# Side-chain changes in a minibinder against a bacterial flavin reductase-like protein

Target, a bacterial flavin reductase-like domain-containing protein: MQMNPEAKKTALRMIPYGLYVLTTEDADGRISGATVNWVTQTSFQPPLVAVGVKQDSLVHDIIKKSGSFALNVLGKNQQGMAYAFFKPAERDGGKLGGHDFHRGEGGCPLIDEAPAFVECTLSGSVEKGDHSLFVGEVIQAGVNQEPEGRADEATLWLSDLGEKTFYGG

Starting minibinder: MEVRISLSEEEREDARLMLEFFREEFGDQFDGIFLDGDELVYSSDSPELGDLMSFMDKEDFRNMFESLLEFAKEELRKRRQ

Backbone model:
């Protein structure tokens, strides 16, 4: 029996997403960042997060080589930053996607203007389909701007870009 | 692969404003979106990261256009103040 394509589309789009900028650097000095939305926590101890990353992307290649990545939380008014990384961005001088960054203790680029971050080492992956699932163990985290009210409501959501906006990882 | 939406004459002017703004602000991040006559086109050479065609129909693309346009207009209004 064939799956109803409209039901599949609707059901999958009922999954709510925040928006993050994934950043990574390898030993060859390649630095990249890309806006991602397929993100969730999956464990408390150890602290694990999971992210879907498009195969054959620059960020995917760098993560596979480096074994590390960071997720930069976006604030409610940082739609411009999300757009700056819609395609994988590379370093230009001291900026990544037009934004200042510094390296975290784990070596990942961290965007200075992001209100929070988690820095991860790669703990496992599932490389099936058009996106790989990367599981990262959180080794560092920081809050640069405390959230007002409920932490997850204080951040940029995909729905904040537009009532019916679609993005896939 | 491509997704295309037809634009009215007024929408074509809005699309030009949007595209110029995004080029100035984000460089080549949105180069895959362009005008071709009276249509707005989202085009990609491959199903890579940033290629939304596998998941996006004409209605999705129209919604994206409206969202990008609203963002551009709001940012331009802020600069006038």
């Amino acid at each position: 029996m064939q799956m109803n394509p409209e039901a599949k589309k609707t059901a999958l789009r009922m999954i709510p997403y925040g928006l993050y900028v994934l950043t990574t650097e390898d030993a060859d000095g390649r630095i990249s960042g890309a806006t991602v939305n397929w993100v969730t926590q999956t464990s408390f101890q150890p602290p694990l997060v999971a992210v879907g990353v498009k195969q054959d992307s620059l960020v995917h290649d760098i993560i596979k080589k480096s074994g590390s990545f960071a997720l930069n939380v976006l604030g409610k008014n940082q739609q411009g930053m999300a757009y700056a990384f819609f395609k994988p961005a590379e370093r230009d001088g001291g900026k990544l996607g037009g934004h200042d960054f510094h390296r975290g203790e784990g070596g990942c680029p961290l965007i200075d203007e992001a209100p929070a971050f988690v820095e991860c080492t790669l703990s496992g992956s599932v490389e099936k389909g058009d996106h790989s699932l990367f599981v990262g163990e959180v080794i560092q985290a920081g809050v640069n701007q405390e959230p007002e009210g409920r932490a997850d409501e204080a951040t940029l959501w995909l729905s904040d870009l537009g009532e019916k906006t679609f993005y896939g990882g | 692969m491509e997704v295309r939406i037809s634009l009215s004459e007024e929408e074509r002017e809005d699309a030009r404003l949007m595209l110029e703004f995004f080029r100035e602000e984000f460089g080549d991040q949105f180069d895959g979106i362009f005008l071709d006559g009276d249509e707005l086109v989202y085009s990609s050479d491959s199903p890579e990261l940033g290629d939304l065609m596998s998941f996006m129909d004409k209605e999705d693309f129209r919604n994206m256009f409206e969202s990008l346009l609203e963002f551009a207009k709001e940012e331009l209004r802020k600069r006038r103040q």

The site includes a target helix bearing Gln79, Gly80, Tyr83 and Ala84, followed by loop residues Phe86 and Lys87. Elsewhere the target offers the basic Lys9, Arg13 and Lys54 and the stretch from Leu161 to Tyr167. The binder approaches with two helices and its loops.

All structures and binding outcomes here are computed, and none is measured. Each design is compared with the reference, the best design so far, beginning with the starting minibinder. Changes always refer to binder residues.

## 1. Phe26Gln + Asp57Gln + Leu68Phe

Phe26, in helix 1, rests on target Gly80, Tyr83 and Ala84. Loop residue Asp57 forms a salt bridge with target Lys9, and Leu68, in helix 2, touches target Tyr83.

The calculation strongly disfavors this design and finds no reliable binding geometry. Losing a ring, losing a charge and adding bulk could each contribute.

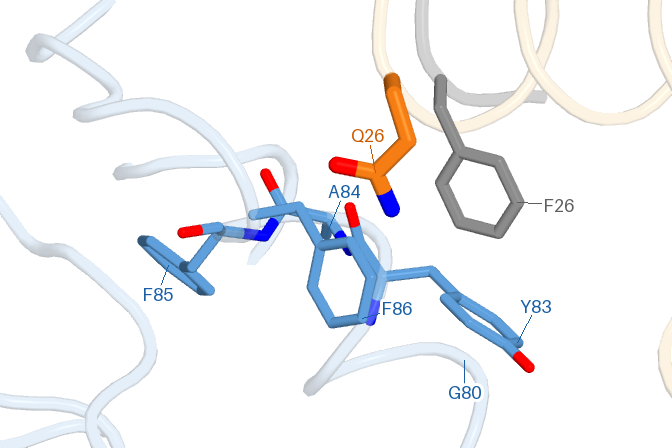
Phe26Gln laid onto the reference pose near target Gly80, Tyr83 and Ala84, with the old side chain gray, the new one orange and target residues blue. Here and below, any dashes link polar atoms that lie close in one sampled model; the text goes by what most predictions agree on, which may be fewer bonds.

## 2. Phe71Ile

Phe71, in helix 2, covers target Gln79, Gly80 and Tyr83.

Isoleucine is strongly disfavored, and the binder cannot be placed with confidence. Hydrophobicity alone seems insufficient: a short, branched side chain probably cannot replace a flat ring against this helix.

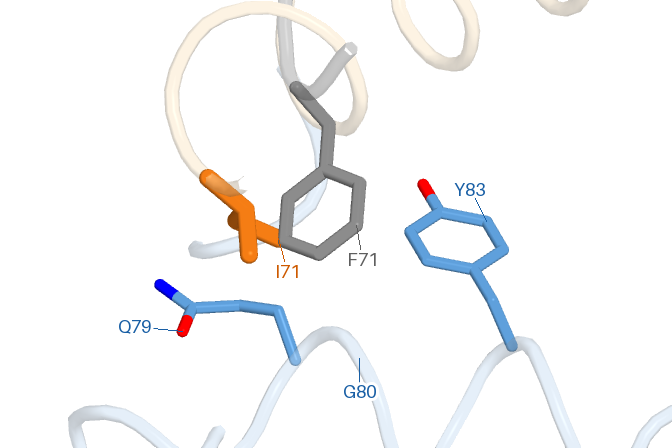
Phe71Ile with target Gln79, Gly80 and Tyr83.

## 3. Phe26Leu

Here only the ring over target Gly80, Tyr83 and Ala84 is replaced.

The calculation disfavors the change. Leucine keeps only Ala84, and binder Phe30 loses target Tyr83 and Phe86, although binder Met64 gains Phe86. Glycine leaves a helix surface exposed, and the ring may be needed to cover it at Gly80.

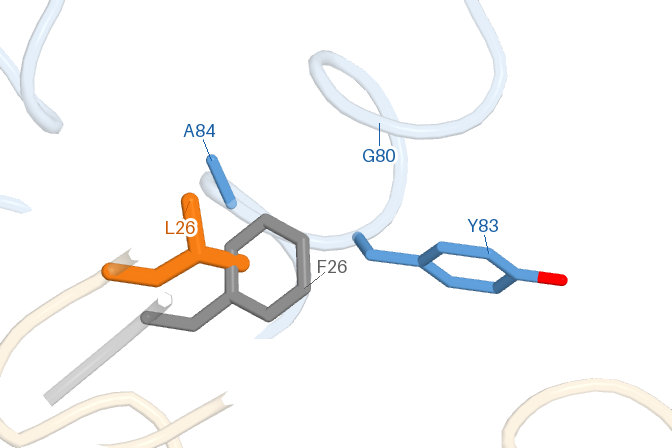
Phe26Leu with target Gly80, Tyr83 and Ala84.

## 4. Phe26Thr

The same ring, spanning three target residues, gives way to a small polar side chain.

This too is disfavored. Like leucine, threonine touches only target Ala84, suggesting that both lack the necessary shape and reach.

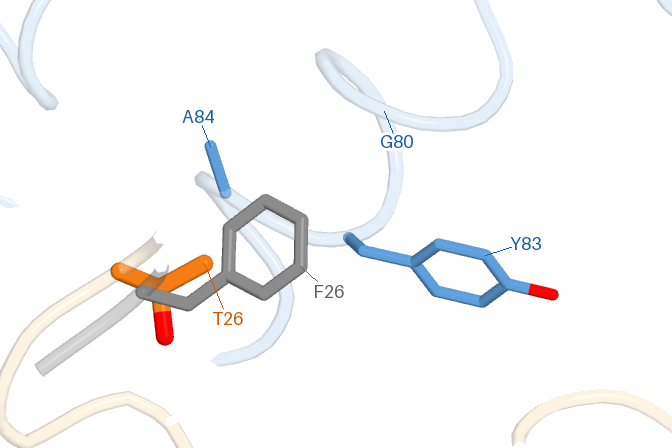
Phe26Thr with target Gly80, Tyr83 and Ala84.

## 5. Gly50Ser + Asp51Gln + Arg80Ala

Loop residue Asp51 grazes target Lys54. Neither Gly50 beside it nor Arg80 in helix 2 has a lasting target contact.

The calculation favors the set, which becomes the reference. Gln51 lies against target Lys54 and Asp130, while Ser50 and Ala80 make no consistent contact. Some contacts fade, including binder Phe22 with target Tyr83. A longer, neutral side chain may suit a patch of mixed charge, but no single change can be credited.

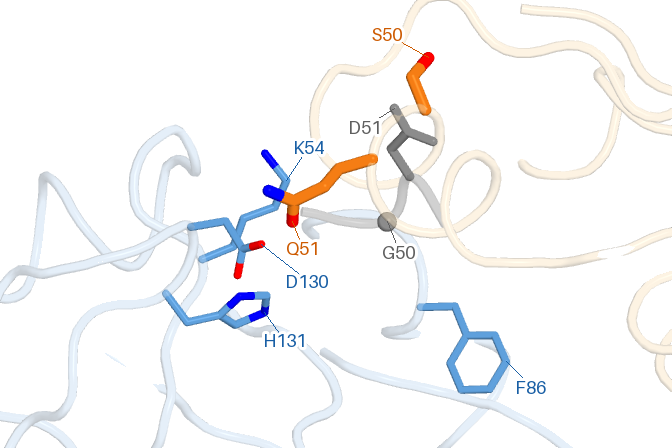
Asp51Gln and Gly50Ser with target Lys54, Phe86, Asp130 and His131.

## 6. Leu49Gly

Loop residue Leu49 only brushes target Phe86.

Glycine is favored and is carried forward. It makes faint contact with target Lys54, Lys87 and Pro88, and the binder shifts. Binder Phe22 regains target Tyr83 and the backbone of binder Asp28 again hydrogen-bonds to target Lys87, while binder Glu48 loses some packing. Less bulk or greater backbone freedom may let the loop settle.

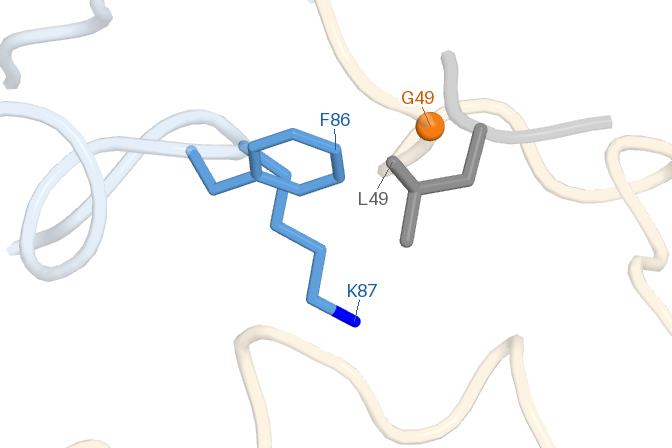
Leu49Gly with target Phe86 and Lys87.

## 7. Phe26Trp + Phe30Tyr + Phe71Met

All three phenylalanines touch target Tyr83. Phe26 also covers target Gly80 and Ala84, loop residue Phe30 meets Phe86, and Phe71 meets Gln79 and Gly80.

The calculation strongly disfavors the combination, and no dependable pose emerges. Enlarging two rings while removing the third may spoil their joint fit.

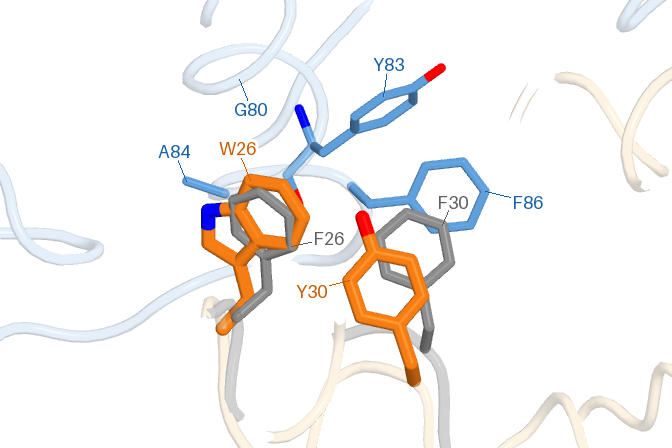
Phe26Trp and Phe30Tyr laid onto the reference pose, with target Gly80, Tyr83, Ala84 and Phe86.

## 8. Ser54Asp

Loop residue Ser54 has no persistent contact with the target.

The calculation is essentially indifferent, so the reference stands. The new carboxylate lies near target Asp130, yet the like charges carry no evident net cost.

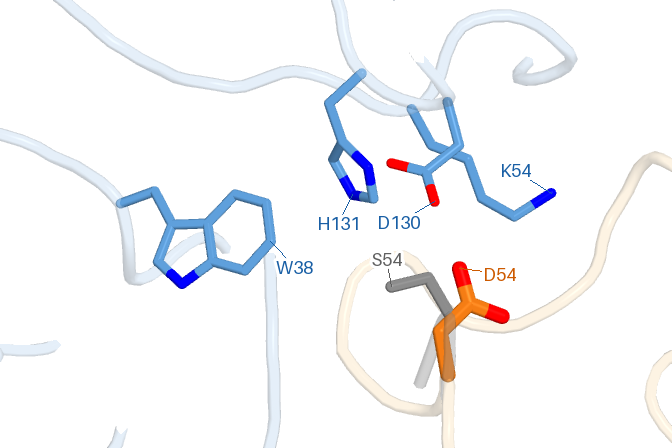
Ser54Asp with target Trp38, Lys54, Asp130 and His131.

## 9. Phe26Leu + Gln29Asn

Phe26 covers target Gly80, Tyr83 and Ala84. Loop residue Gln29 touches target Ala84 and Lys87 and hydrogen-bonds to the backbone of Phe86 and Lys87.

The pair is strongly disfavored. Leu26 again keeps only Ala84, and binder Phe30 again loses its target contacts. Asn29 contacts only Lys87, now bonding through its own backbone. Being one carbon shorter, it may fall short of the target backbone and compound the loss of the ring.

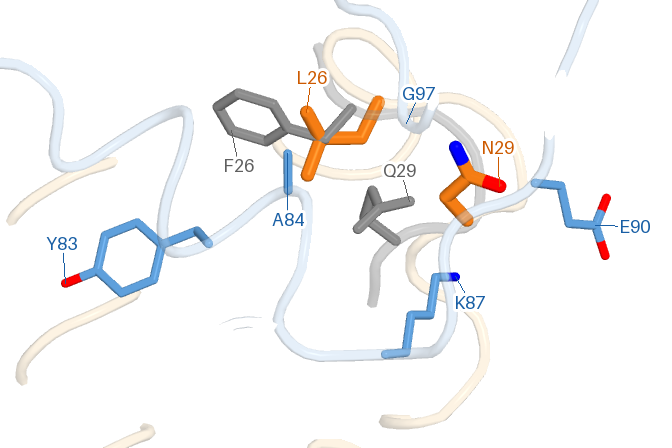
Gln29Asn and Phe26Leu, with the old binder laid onto the new pose, near target Tyr83, Ala84 and Lys87.

## 10. Pro47Glu + Gly49Tyr + Met64Leu

In the loop, Pro47 skims target Lys54, Asp56 and Ser57, and Gly49 skims Lys54, Lys87 and Pro88. Met64, in helix 2, rests on target Phe86 and Tyr167.

The calculation disfavors this design. Tyr49 lies against Lys87, but Glu47 scarcely reaches Asp56 and Leu64 scarcely reaches Phe86. Binder Gln51 loses its hydrogen bond to the target Lys54 backbone, and binder Leu52 loses target Thr35 and Asn37. A displaced loop or methionine's lost reach could be responsible.

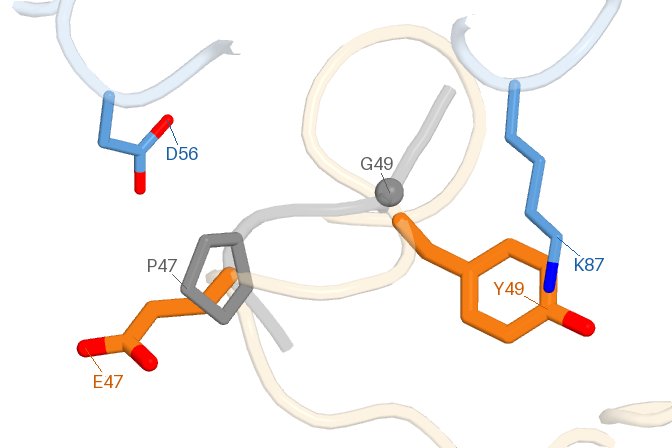
Gly49Tyr and Pro47Glu with target Asp56 and Lys87.

## 11. Phe22Leu + Asp28Glu + Leu68Phe

Phe22, in helix 1, and Leu68 both touch target Tyr83. Loop residue Asp28 bonds to target Lys87 through its backbone.

These changes are disfavored together. Glu28 keeps the bond and Phe68 adds target Phe86, but Leu22 loses contact. The ring gained at 68 may not make up for the one lost at 22.

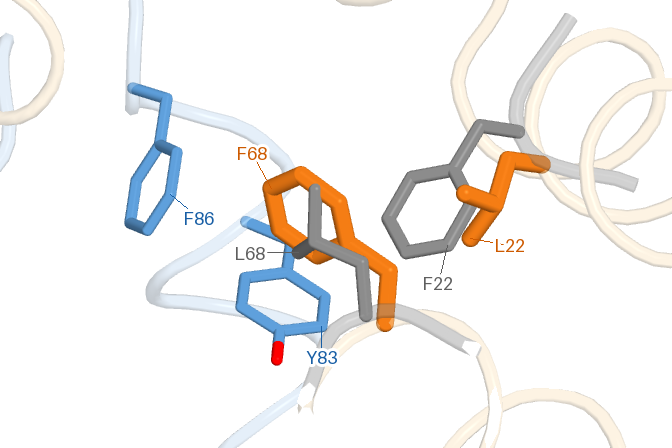
Leu68Phe and Phe22Leu with target Tyr83 and Phe86.

## 12. Phe26Tyr + Glu48Leu

Phe26 sits on target Gly80, Tyr83 and Ala84, while loop residue Glu48 lightly touches target Lys87 and Pro88.

The calculation strongly disfavors the pair. Tyr26 hydrogen-bonds to the Gly80 backbone but leaves Tyr83, and Leu48 meets target Phe86 and Lys87. The binder moves, losing its Asp28 bond and rearranging those of Gln29. The new contacts seem to come at the expense of the established fit.

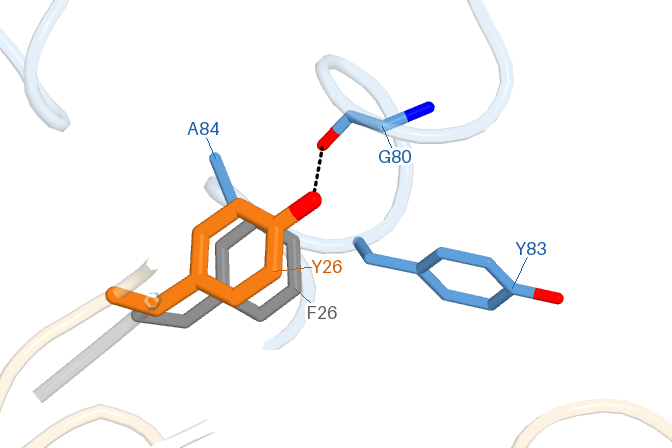
Phe26Tyr with target Gly80, Tyr83 and Ala84.

## 13. Met53Tyr + Phe71Gln

Loop residue Met53 contacts target Phe86, and Phe71 spans target Gln79, Gly80 and Tyr83.

This design is strongly disfavored. Tyr53 keeps Phe86. Gln71 hydrogen-bonds to Tyr83 and the target Leu161 backbone but gives up Gln79 and Gly80. As with isoleucine, the missing ring is a plausible cause, though Tyr53 may contribute.

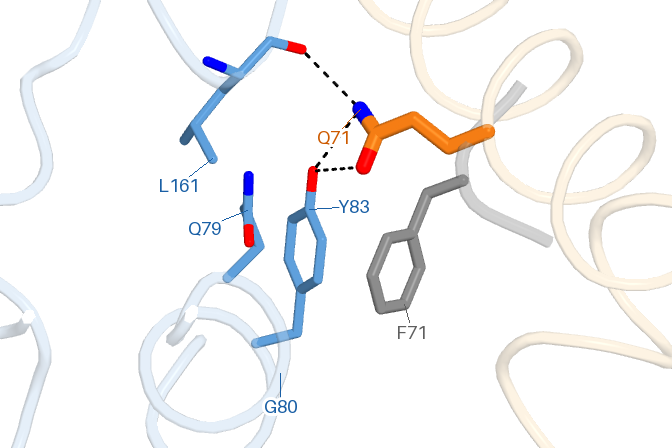
Phe71Gln with target Gln79, Gly80, Tyr83 and Leu161.

## 14. Asp28Val + Glu48Gln

Both acidic loop residues lie near target Lys87, Asp28 bonding through its backbone and Glu48 making slight contact.

The calculation strongly disfavors replacing them. Val28 rests on target Ala84 and Lys87 without the bond, and Gln48 loses contact. In the shifted pose, binder Phe26 leaves target Tyr83. Removing two negative charges near a lysine, or altering the loop's shape, may explain the result.

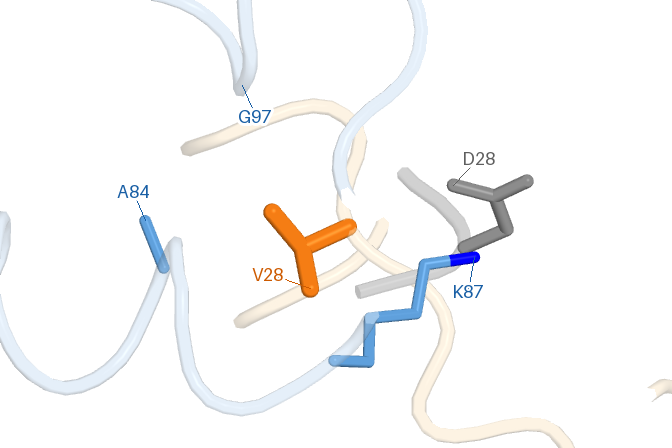
Asp28Val, with the old binder laid onto the new pose, near target Ala84, Lys87 and Gly97.

## 15. Ser54Asp + Phe71Tyr

Ser54 makes no regular target contact, whereas Phe71 covers target Gln79, Gly80 and Tyr83.

The pair is favored by the calculation and becomes the reference. Asp54 has no lasting contact, and Tyr71 keeps Gln79 and Tyr83. Ser54Asp alone was neutral, which points toward tyrosine, although the two may act together. Keeping a ring fits the earlier results at 71, but the contacts do not explain the gain.

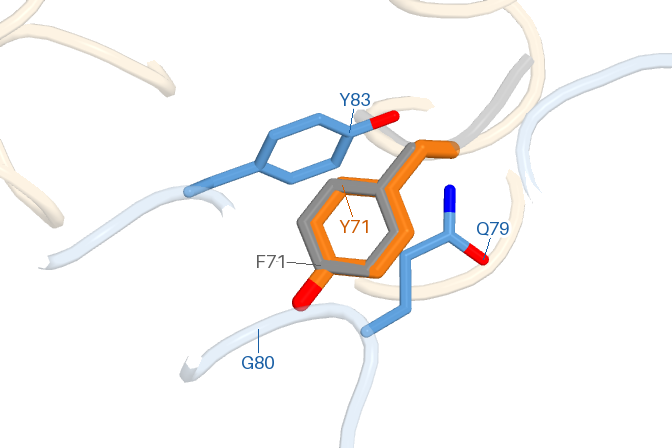
Phe71Tyr with target Gln79, Gly80 and Tyr83.

## The final design

Design 15 is the best overall, strongly favored over the start and with a confidently predicted interface. It carries Leu49Gly + Gly50Ser + Asp51Gln + Ser54Asp + Phe71Tyr + Arg80Ala.

Final sequence: MEVRISLSEEEREDARLMLEFFREEFGDQFDGIFLDGDELVYSSDSPEGSQLMDFMDKEDFRNMFESLLEYAKEELRKRAQ

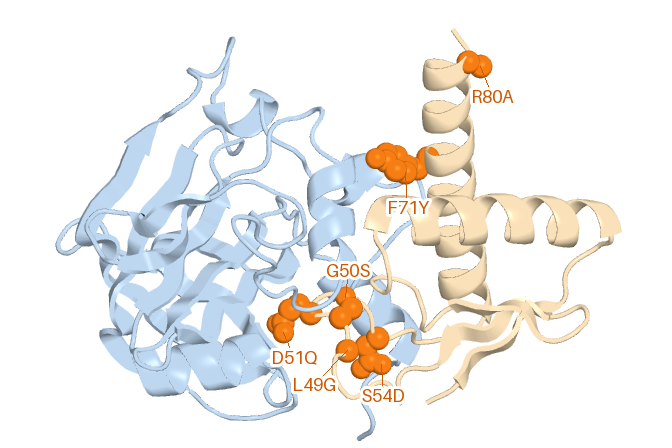
The final complex, with the target pale blue, the binder pale orange and side chains that differ from the start as orange spheres.

## What the target asks of a binder

The predictions favor a cluster of binder Phe22, Phe26, Phe30, Leu68 and Tyr71 around target Tyr83. The clearest preferences are phenylalanine at 26 and an aromatic ring at 71, since single non-aromatic replacements are disfavored at both.

In the binder loop, the predictions favor glycine over leucine at 49. In the final model, Ser50 and Gln51 hydrogen-bond to the target backbone, while hydrophobic Leu52, Met53 and Met64 gather on target Phe86.

Polar contacts complete the modelled interface, though none is tested by a single change. Binder Asp28, Gln29 and Asp31 engage target Lys87. Binder Asp57 and Asp60 pair with target Lys9 and Arg13, and binder Asn63 and Ser67 bond to target Leu161, Lys164 and Thr165.

The predictions argue against trading the rings at 26 and 71 for smaller side chains, even ones that add hydrogen bonds. With less certainty, because the changes come in groups, they also discourage larger rings at 26, a shorter side chain at 29 and removal of the acidic residues near target Lys87.